# Design review: a nanobody against a ribonuclease H-like protein

Target, a ribonuclease H-like protein from Amniota: MYCSDAPKETLVTPPEKSPIQEGKYPIPEDAWYTDGSSKGNPSKWRAIAYHPSTETIWFDERDGQSSQWAELRAVWMVITKEPGDGILNICTDSWAMYQGLTLWIAQWATQEWTIHARPIWGKDMWLDIWNTVKHRTVCLYHVSGHQPLQSPGNDEADTLA

Starting nanobody, numbered sequentially along the chain: QVQLQESGGGLVQAGGSLRLSCTASGRTDSIFAMGWFRQAPGKDREFVAAINLIFGFTDNAGSVKGRFTISRDNAKNTVYLQMNSLKPEDTAVYYCAAIILKEGITIKGYDYWGQGTQVTVSS

Folding the sequences together gives this model.
């Protein structure tokens, strides 16, 4: 199932699968890129979201967090902070995040966000994401960190001069 | 506060190669992207190449595409500009520049600039 083939959807029945759609290549120029990285101190993690077409950056950096937090926080920022109602294209290099968003989030929703009667890790952010994507089309791309990428907006480098 | 230091400039014959380096110091963990600009006498400063240190995107001006390659060594806080097949038109002062992460801000331009390094290509 690809974004270009999917109708815009308001959920009227319990979903059997995630409403977040797998993106179809090539990646649109109107896409967000997310990153979770450590900055020297092993407990200090930075979540970054970047939109090349508008040259917008959001980031959050916290002590006492993990790679899981950083990856999830970066996606959460895009989904909760992007104000439009159009298609939201998001790129991640994290396979775990890709699977969580395109596959597991629906299962967690049917299980009321618990595993063995305990809340899933990161429940508040997953719930925020779920409540947004039920009513907004989100297309997710898994990108390799090692692929040479052309900048989607060559013009932003010229305007930055 | 970020400081940028270019090196590797000099005199080279047309068709030759040079490798420029730019090393960042100070609060380098805040650097989002680095790039190269050049300014020939009597001309406006122009974009040459840039690399995003987080996502790995690279971009080159059309005039140098296929001849110049930008790369990075994040462990050394250094970016490189490999300049091949040099032409007299490439003669300029080459400047390194950096964009830093700032709280919730759309990028409006490069925040820090080096002092420049002269590249002269003789015919």
């Amino acid at each position: 199932m690809y974004c270009s083939d999917a109708p815009k959807e308001t959920l009227v029945t319990p979903p059997e699968k995630s409403p977040i759609q797998e993106g179809k290549y090539p990646i649109p120029e109107d896409a967000w890129y997310t990153d979770g990285s450590s900055k020297g101190n092993p407990s200090k993690w930075r979540a970054i979201a970047y939109h090349p077409s508008t040259e917008t950056i959001w980031f959050d950096e916290r002590d006492g967090q993990s790679s899981q937090w950083a990856e999830l926080r970066a996606v959460w920022m895009v989904i909760t902070k992007e104000p439009g109602d159009g298609i939201l294209n998001i790129c991640t290099d994290s396979w775990a995040m890709y699977q969580g968003l395109t596959l597991w989030i629906a299962q967690w929703a049917t299980q009321e966000w618990t595993i063995h009667a305990r809340p899933i890790w990161g429940k508040d952010m997953w719930l925020d994401i779920w409540n947004t994507v039920k009513h907004r089309t989100v297309c997710l791309y898994h990108v390799s960190g090692h692929q040479p990428l052309q900048s989607p907006g060559n013009d932003e480098a010229d305007t930055l001069a | 506060q970020v400081q940028l230091q270019e090196s590797g400039g000099g005199l080279v014959q047309a068709g030759g190669s040079l490798r420029l380096s730019c090393t960042a110091s100070g609060r380098t963990d805040s650097i989002f992207a680095m790039g190269w600009f050049r300014q020939a006498p009597g001309k406006d400063r122009e974009f040459v190449a840039a690399i995003n240190l987080i996502f790995g995107f690279t971009d080159n001006a059309g005039s140098v595409k296929g001849r110049f390659t930008i790369s990075r060594d994040n462990a050394k806080n250094t970016v490189y500009l490999q300049m091949n097949s040099l032409k007299p038109e490439d003669t300029a002062v080459y400047y390194c520049a950096a964009i830093i992460l700032k709280e919730g801000i759309t990028i409006k331009g490069y925040d820090y600039w080096g002092q420049g390094t002269q590249v002269t290509v003789s015919s």

All structures and binding effects described here were inferred by computation, not observed in experiments.

## The CDR2 hydrophobic patch

The sequence containing I54Y and F55W was predicted to bind about as tightly as the starting design, which remained the incumbent. Binder Y54 kept the isoleucine's packing against target D35 and I48 and added a hydrogen bond to target R46. Binder W55 still covered target Y33, T34, D35 and Y50 but lost I48. The patch appeared to accept larger aromatic side chains without net benefit.

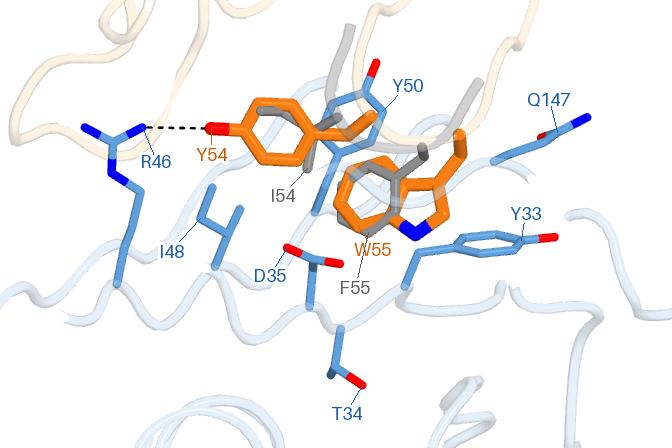
F55W and I54Y beside target Y33, D35, R46, I48 and Y50, with old side chains gray, new ones orange and target residues blue. Each close-up shows one of several predicted models, with close polar atoms joined by dashes; only those that persist from model to model count as bonds in the text.

## CDR1 and CDR3 around target R46 and I57

If D29E and L101E were made, binding would be expected to suffer severely. In the incumbent, the backbone of binder D29 hydrogen-bonded to target R46, while binder L101 lay against target R46, I57 and F59. The variant could not be placed reliably on the target. A carboxylate in the leucine's largely hydrophobic surroundings was a plausible cause, though neither mutation was tested alone.

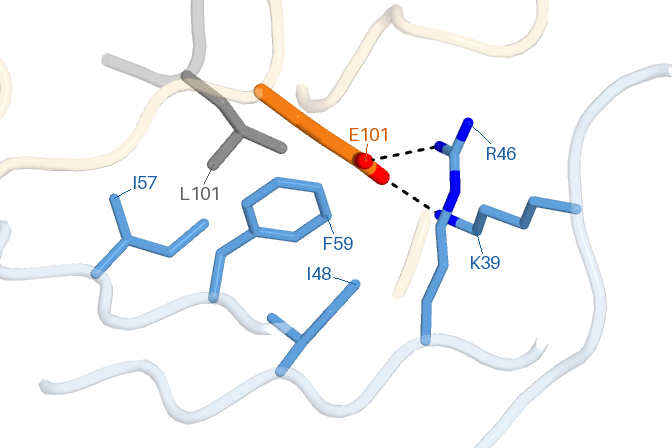
L101E among target K39, R46, I48, I57 and F59.

F32G and G104K were examined together, and predicted binding was greatly diminished. Binder F32 had rested on target Y50 and I57, whereas binder G104 only grazed target I57 and W58. No dependable binding geometry emerged. Glycine removed the ring at position 32, and lysine added bulk and charge to CDR3; either could have been responsible.

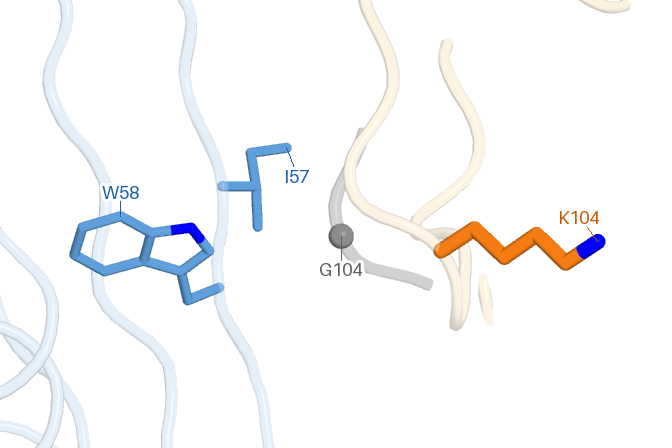
G104K near target I57 and W58, with the variant laid onto the earlier design's pose.

The F32L and G104R variant was modelled as a much worse binder than the incumbent. Its position on the target was also uncertain. Leucine kept binder position 32 hydrophobic, so either it could not replace a flat ring against target Y50 and I57, or arginine was poorly accommodated near target W58, or both.

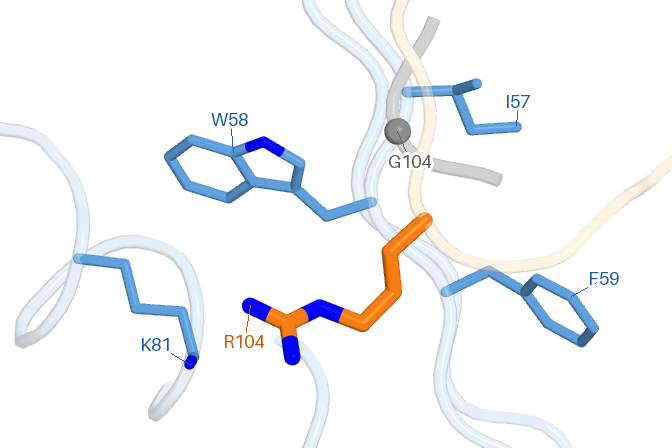
G104R beside target I57, W58, F59 and K81.

The F32S and Y110L variant was predicted to bind far worse. No trustworthy complex was obtained. Binder Y110 had only brushed target L160, so exchanging the well-packed F32 ring for a small polar serine seemed the likelier cause. Replacement of F32 was also the feature shared with the preceding two variants.

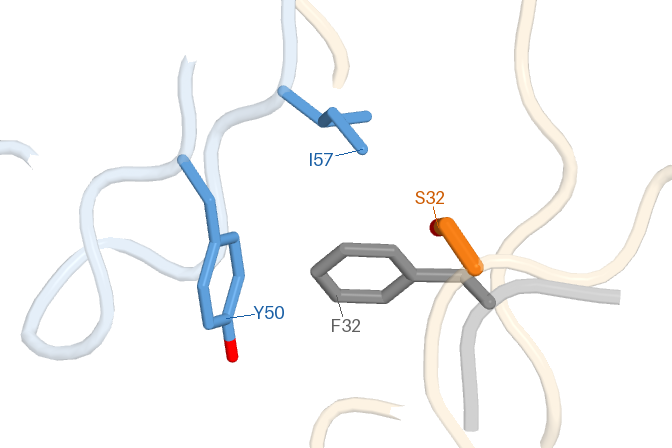
F32S facing target Y50 and I57.

## The CDR2 flank and the CDR3 strand

The T58Y and T106I mutations enhanced predicted affinity, and this variant became the incumbent. Binder T58 had scarcely reached target L149 and Q150, but Y58 packed against Q150 and formed a backbone hydrogen bond with it. Binder I106 lay against target E55, as the threonine had. The nanobody also shifted, and its K65 gained a salt bridge to target D155, so the benefit could not be assigned to one mutation.

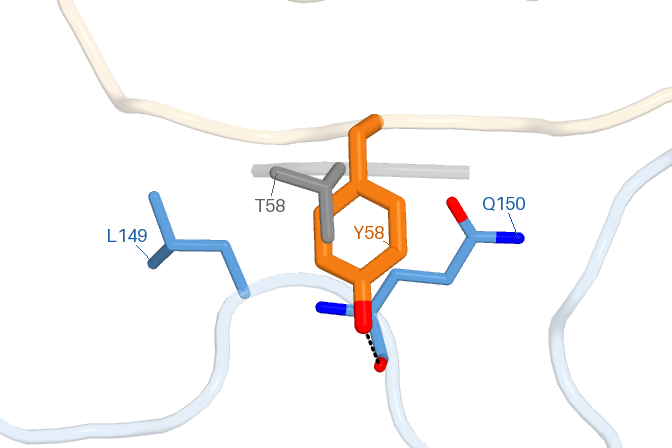
T58Y next to target L149 and Q150.

The sequence containing N52D, Y58T and I105L was predicted to bind more tightly and became the incumbent, retaining T106I. Binder L105 packed against target W58, where the isoleucine had merely skimmed target E55 and T56. Binder position 52 stayed marginal to target Y50, and the reversion at 58 gave up the contacts with target Q150.

The nanobody moved again, and its G104 formed a main-chain hydrogen bond with target F59. Better engagement of this target strand may have outweighed the costs: binder K65 lost its salt bridge, binder L101 left target R46 and I57, and binder D59 and E103 approached the like charges of target E55 and D60, respectively.

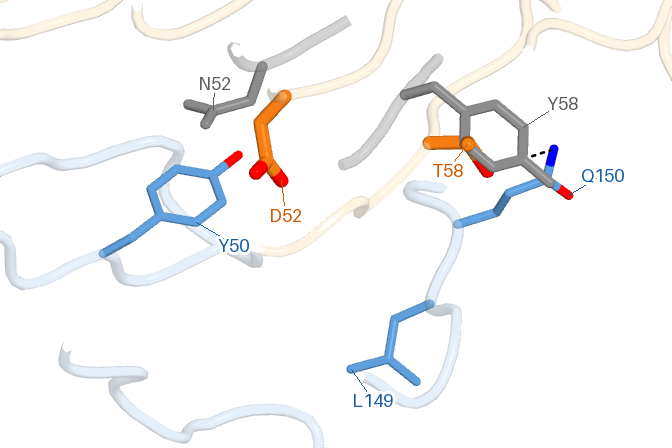
Y58T and N52D with target Y50, L149 and Q150.

If F57H, G104E and L105F were introduced, predicted binding would be greatly compromised. Binder F57 had contacted target Y33, Y50, P52 and L149, of which histidine kept only P52. In the shifted complex, binder E104 lost the main-chain bond to target F59, F105 lost target W58, and I106 lost its packing and main-chain bond with target I57. Binder I107 picked up target I57, but the strand pairing appeared to have come undone.

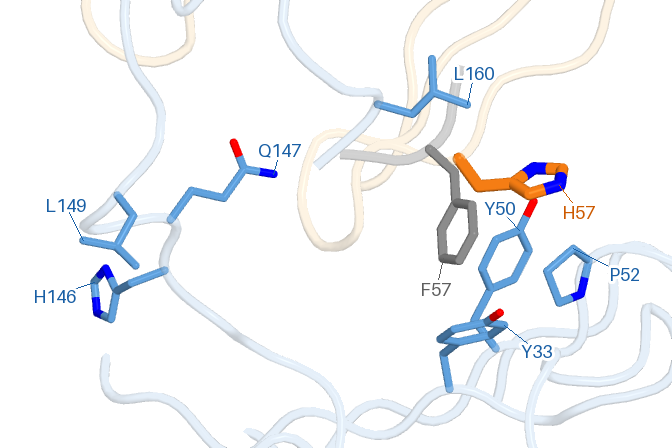
F57H among target Y33, Y50, P52 and L149.

## CDR2 around target Y33, Y50 and H146

When F57L and Y110F were examined, predicted binding was essentially unaffected, and the incumbent stayed. Binder L57 held target Y33 and Y50 while releasing P52 and L149, and neither residue at binder position 110 made a lasting contact. Hydrophobic contact with the tyrosines may have sufficed, although a new main-chain bond between binder K108 and target E55 could have masked a loss.

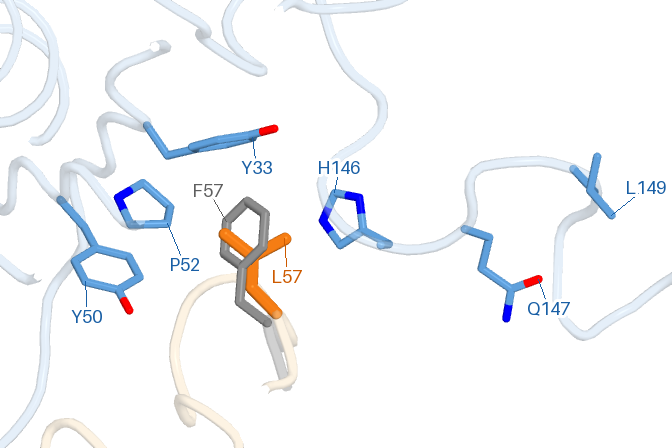
F57L beside target Y33, Y50, P52 and L149.

The D29G and F55G variant was computed to be a far worse binder than the incumbent. It had no reliable placement. Binder F55 had spanned target Y33, T34, D35, I48 and Y50, a surface that glycine could not cover. Binder D29 had bonded to target R46 through its backbone, which glycine could in principle still do, so the missing ring was the stronger suspect. Added loop flexibility may also have contributed.

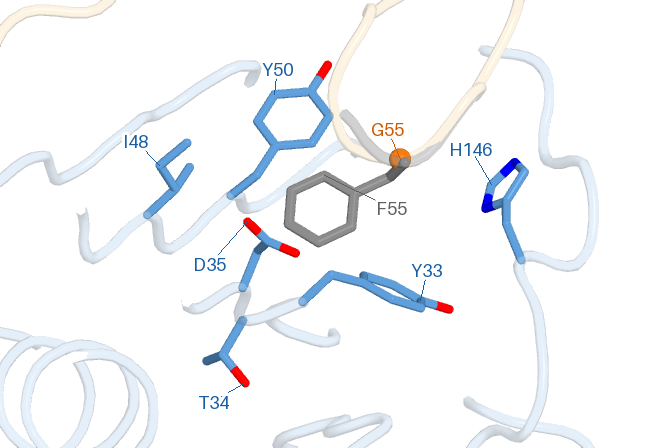
F55G against target Y33, T34, D35, I48 and Y50, with the variant laid onto the earlier design's pose.

The G56D and Y110N variant was predicted to bind worse. Binder D56 gained a hydrogen bond to target H146 where glycine had made no persistent contact, position 110 stayed disengaged, and the nanobody shifted. These contacts did not explain the decline.

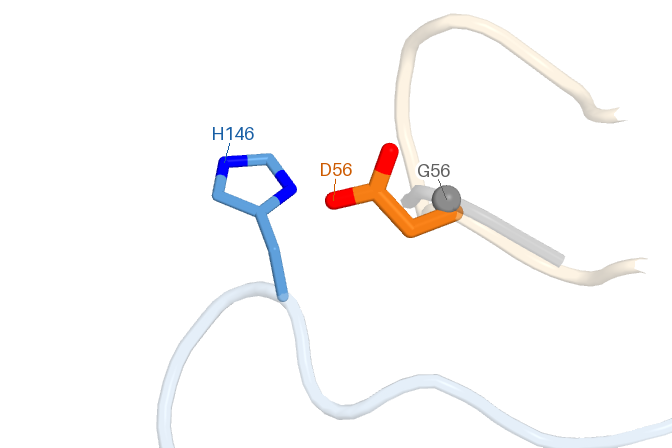
G56D next to target H146.

## CDR3 at target D60, with CDR2 positions 52 and 54

The I54V and E103R mutations enhanced predicted affinity, and both were carried into a new incumbent. Binder V54 preserved the packing against target D35 and I48. Binder E103 had sat near the like charge of target D60, whereas arginine formed a salt bridge with it, lay against target F59 and hydrogen-bonded to the backbone of target E61. Turning repulsion into attraction was the likeliest explanation, despite nearby target R62, though E103R was not tested alone.

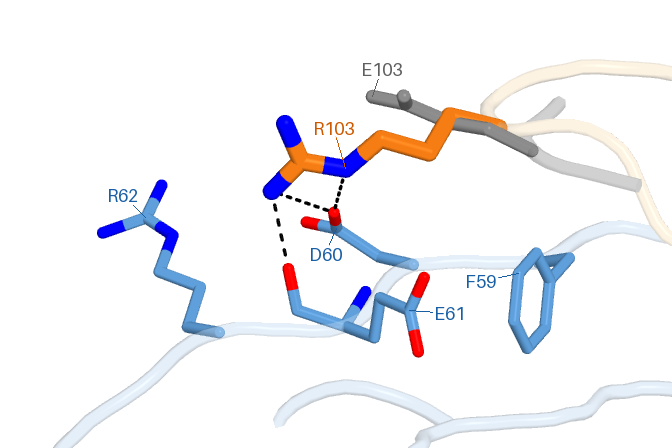
E103R alongside target F59, D60, E61 and R62.

The sequence containing D52W and R103K was predicted to bind much more loosely. Binder K103 kept the salt bridge and hydrogen bond but packed against target E61 instead of F59. Binder W52 gained packing and a hydrogen bond with target Y50, which aspartate had hardly reached. The nanobody shifted, its F57 leaving target P52 and its K108 pairing with the backbone of target E55. Bulk at position 52 may have displaced CDR2, but the contacts did not account for so large a loss.

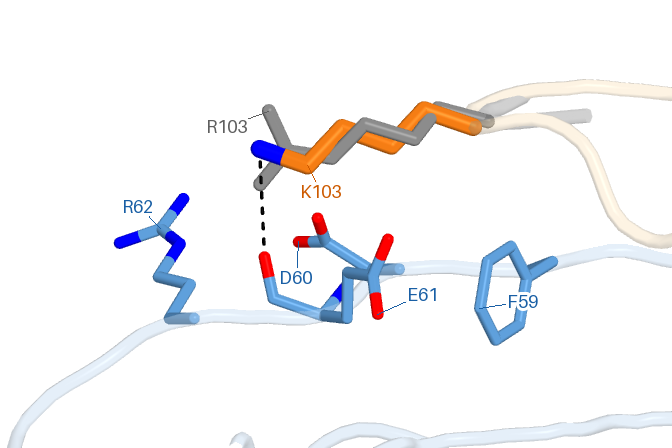
R103K alongside target F59, D60, E61 and R62.

## The target Y50 patch and W58 strand

If F57H and L105V were made, binding would be expected to weaken. Binder H57 retained target Y50 and P52 but lost Y33, L149 and Q150 as the nanobody moved. Binder V105 still packed against target W58, as leucine had. The smaller, more polar ring at position 57 therefore seemed the likelier liability.

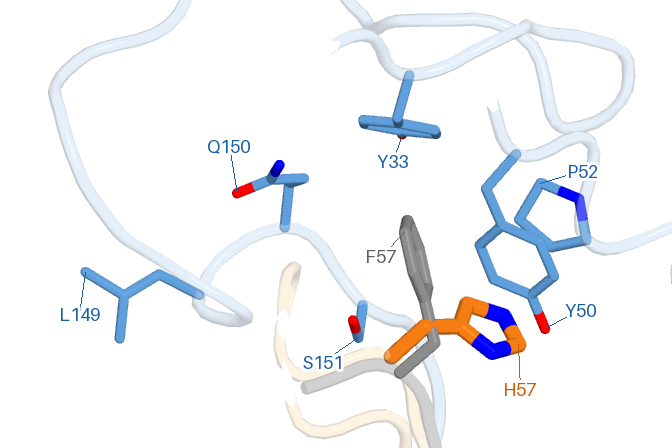
F57H with target Y33, Y50, P52, L149 and Q150.

F57Y and G104L were examined as a pair, and modelled binding was sharply diminished. Binder Y57 kept target Y50, P52 and L149 but lost Y33 and Q150. Binder L104 took over target W58 from L105, and the main-chain bonds from binder 104 and 106 to target F59 and I57 disappeared. As with glutamate earlier, a side chain at 104 appeared to disrupt strand pairing.

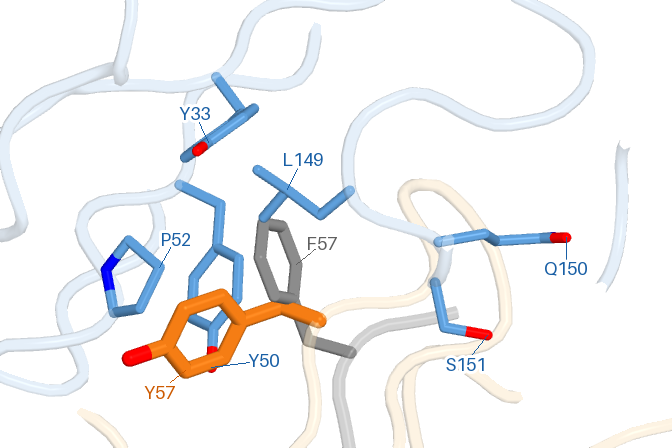
F57Y with target Y33, Y50, P52, L149 and Q150.

The D52K and R103Y variant was predicted to be a much worse binder than the incumbent. Binder Y103 still lay against target F59 but lost the salt bridge to target D60 and the hydrogen bond to target E61. Binder K52 gained packing and a hydrogen bond with target Y50, plus a salt bridge to target E55. Losing the charge at 103 may have dominated, although a larger residue at 52 had again accompanied a steep decline.

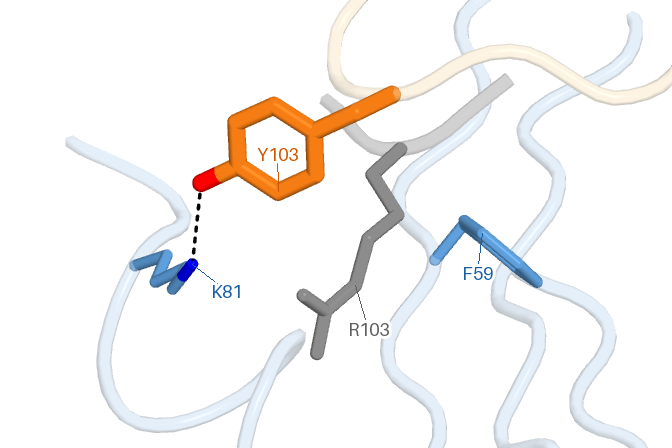
R103Y near target F59 and K81, with the old binder laid onto the new pose.

The G104L and L105V variant was predicted to bind less well. In the shifted complex, binder L104 lost the main-chain bond to target F59, and V105 left target W58 and only grazed I57. Binder I106 also lost its bond and packing with target I57. Because valine had reached W58 when binder G104 was present, the glycine's replacement was the more plausible cause.

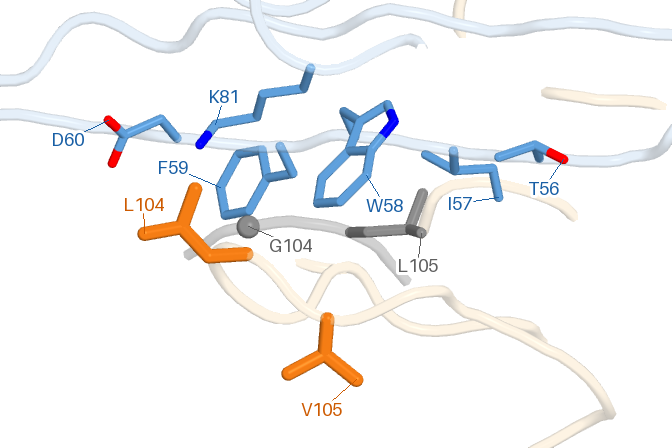
G104L and L105V along target T56, I57, W58, F59 and D60.

## CDR1 and CDR2 near target I48 and S151

The F32V and D59L mutations greatly reduced predicted affinity. Binder F32 had packed against target I48, Y50 and I57, while binder D59 touched target S151 near the like charge of target E55. The variant could not be positioned with confidence. Any relief from removing that charge was apparently outweighed, most plausibly by loss of the ring.

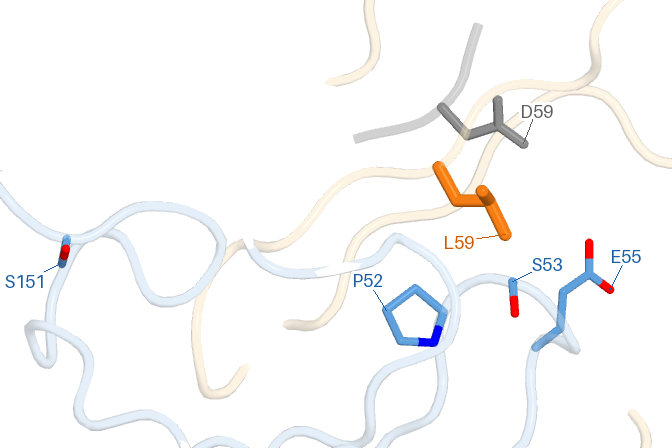
D59L near target P52, S53, E55 and S151.

## The interface as a whole

The best design overall carried N52D, I54V, E103R, I105L and T106I. It was predicted to bind far better than the start, with a confidently modelled interface.

Final sequence: QVQLQESGGGLVQAGGSLRLSCTASGRTDSIFAMGWFRQAPGKDREFVAAIDLVFGFTDNAGSVKGRFTISRDNAKNTVYLQMNSLKPEDTAVYYCAAIILKRGLIIKGYDYWGQGTQVTVSS

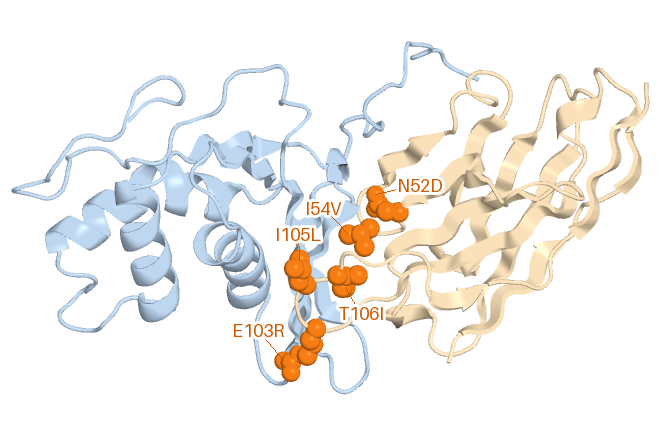
The whole final complex, with the target pale blue, the binder pale orange and side chains that differ from the start shown as orange spheres.

The predictions favored hydrophobic coverage of target Y33, I48, Y50 and I57, supplied chiefly by binder F32, F55 and F57. Every variant lacking F32 fared far worse, though each carried a second mutation. Binder position 55 suited a large aromatic, position 54 accepted valine, isoleucine or tyrosine, and position 57 suited phenylalanine or leucine. Binder L101 extended this surface to target F59, while the backbones of binder D29 and T58 bonded to target R46 and S151.

In CDR3, the predictions favored main-chain pairing with target I57 and F59. The best arrangement had glycine at binder 104, leucine at 105 against target W58, isoleucine at 106 against target I57, and arginine at 103 opposite target D60.

The binder changes to avoid, all inferred from combined mutations, were stripping the rings from 32 or 55, placing an acid at 101, adding a large side chain at 104, enlarging 52, and putting a polar ring at 57. Extra contacts alone did not ensure better predicted binding, and the favored design held the hydrophobic patch, the strand pairing and the complementary charge together.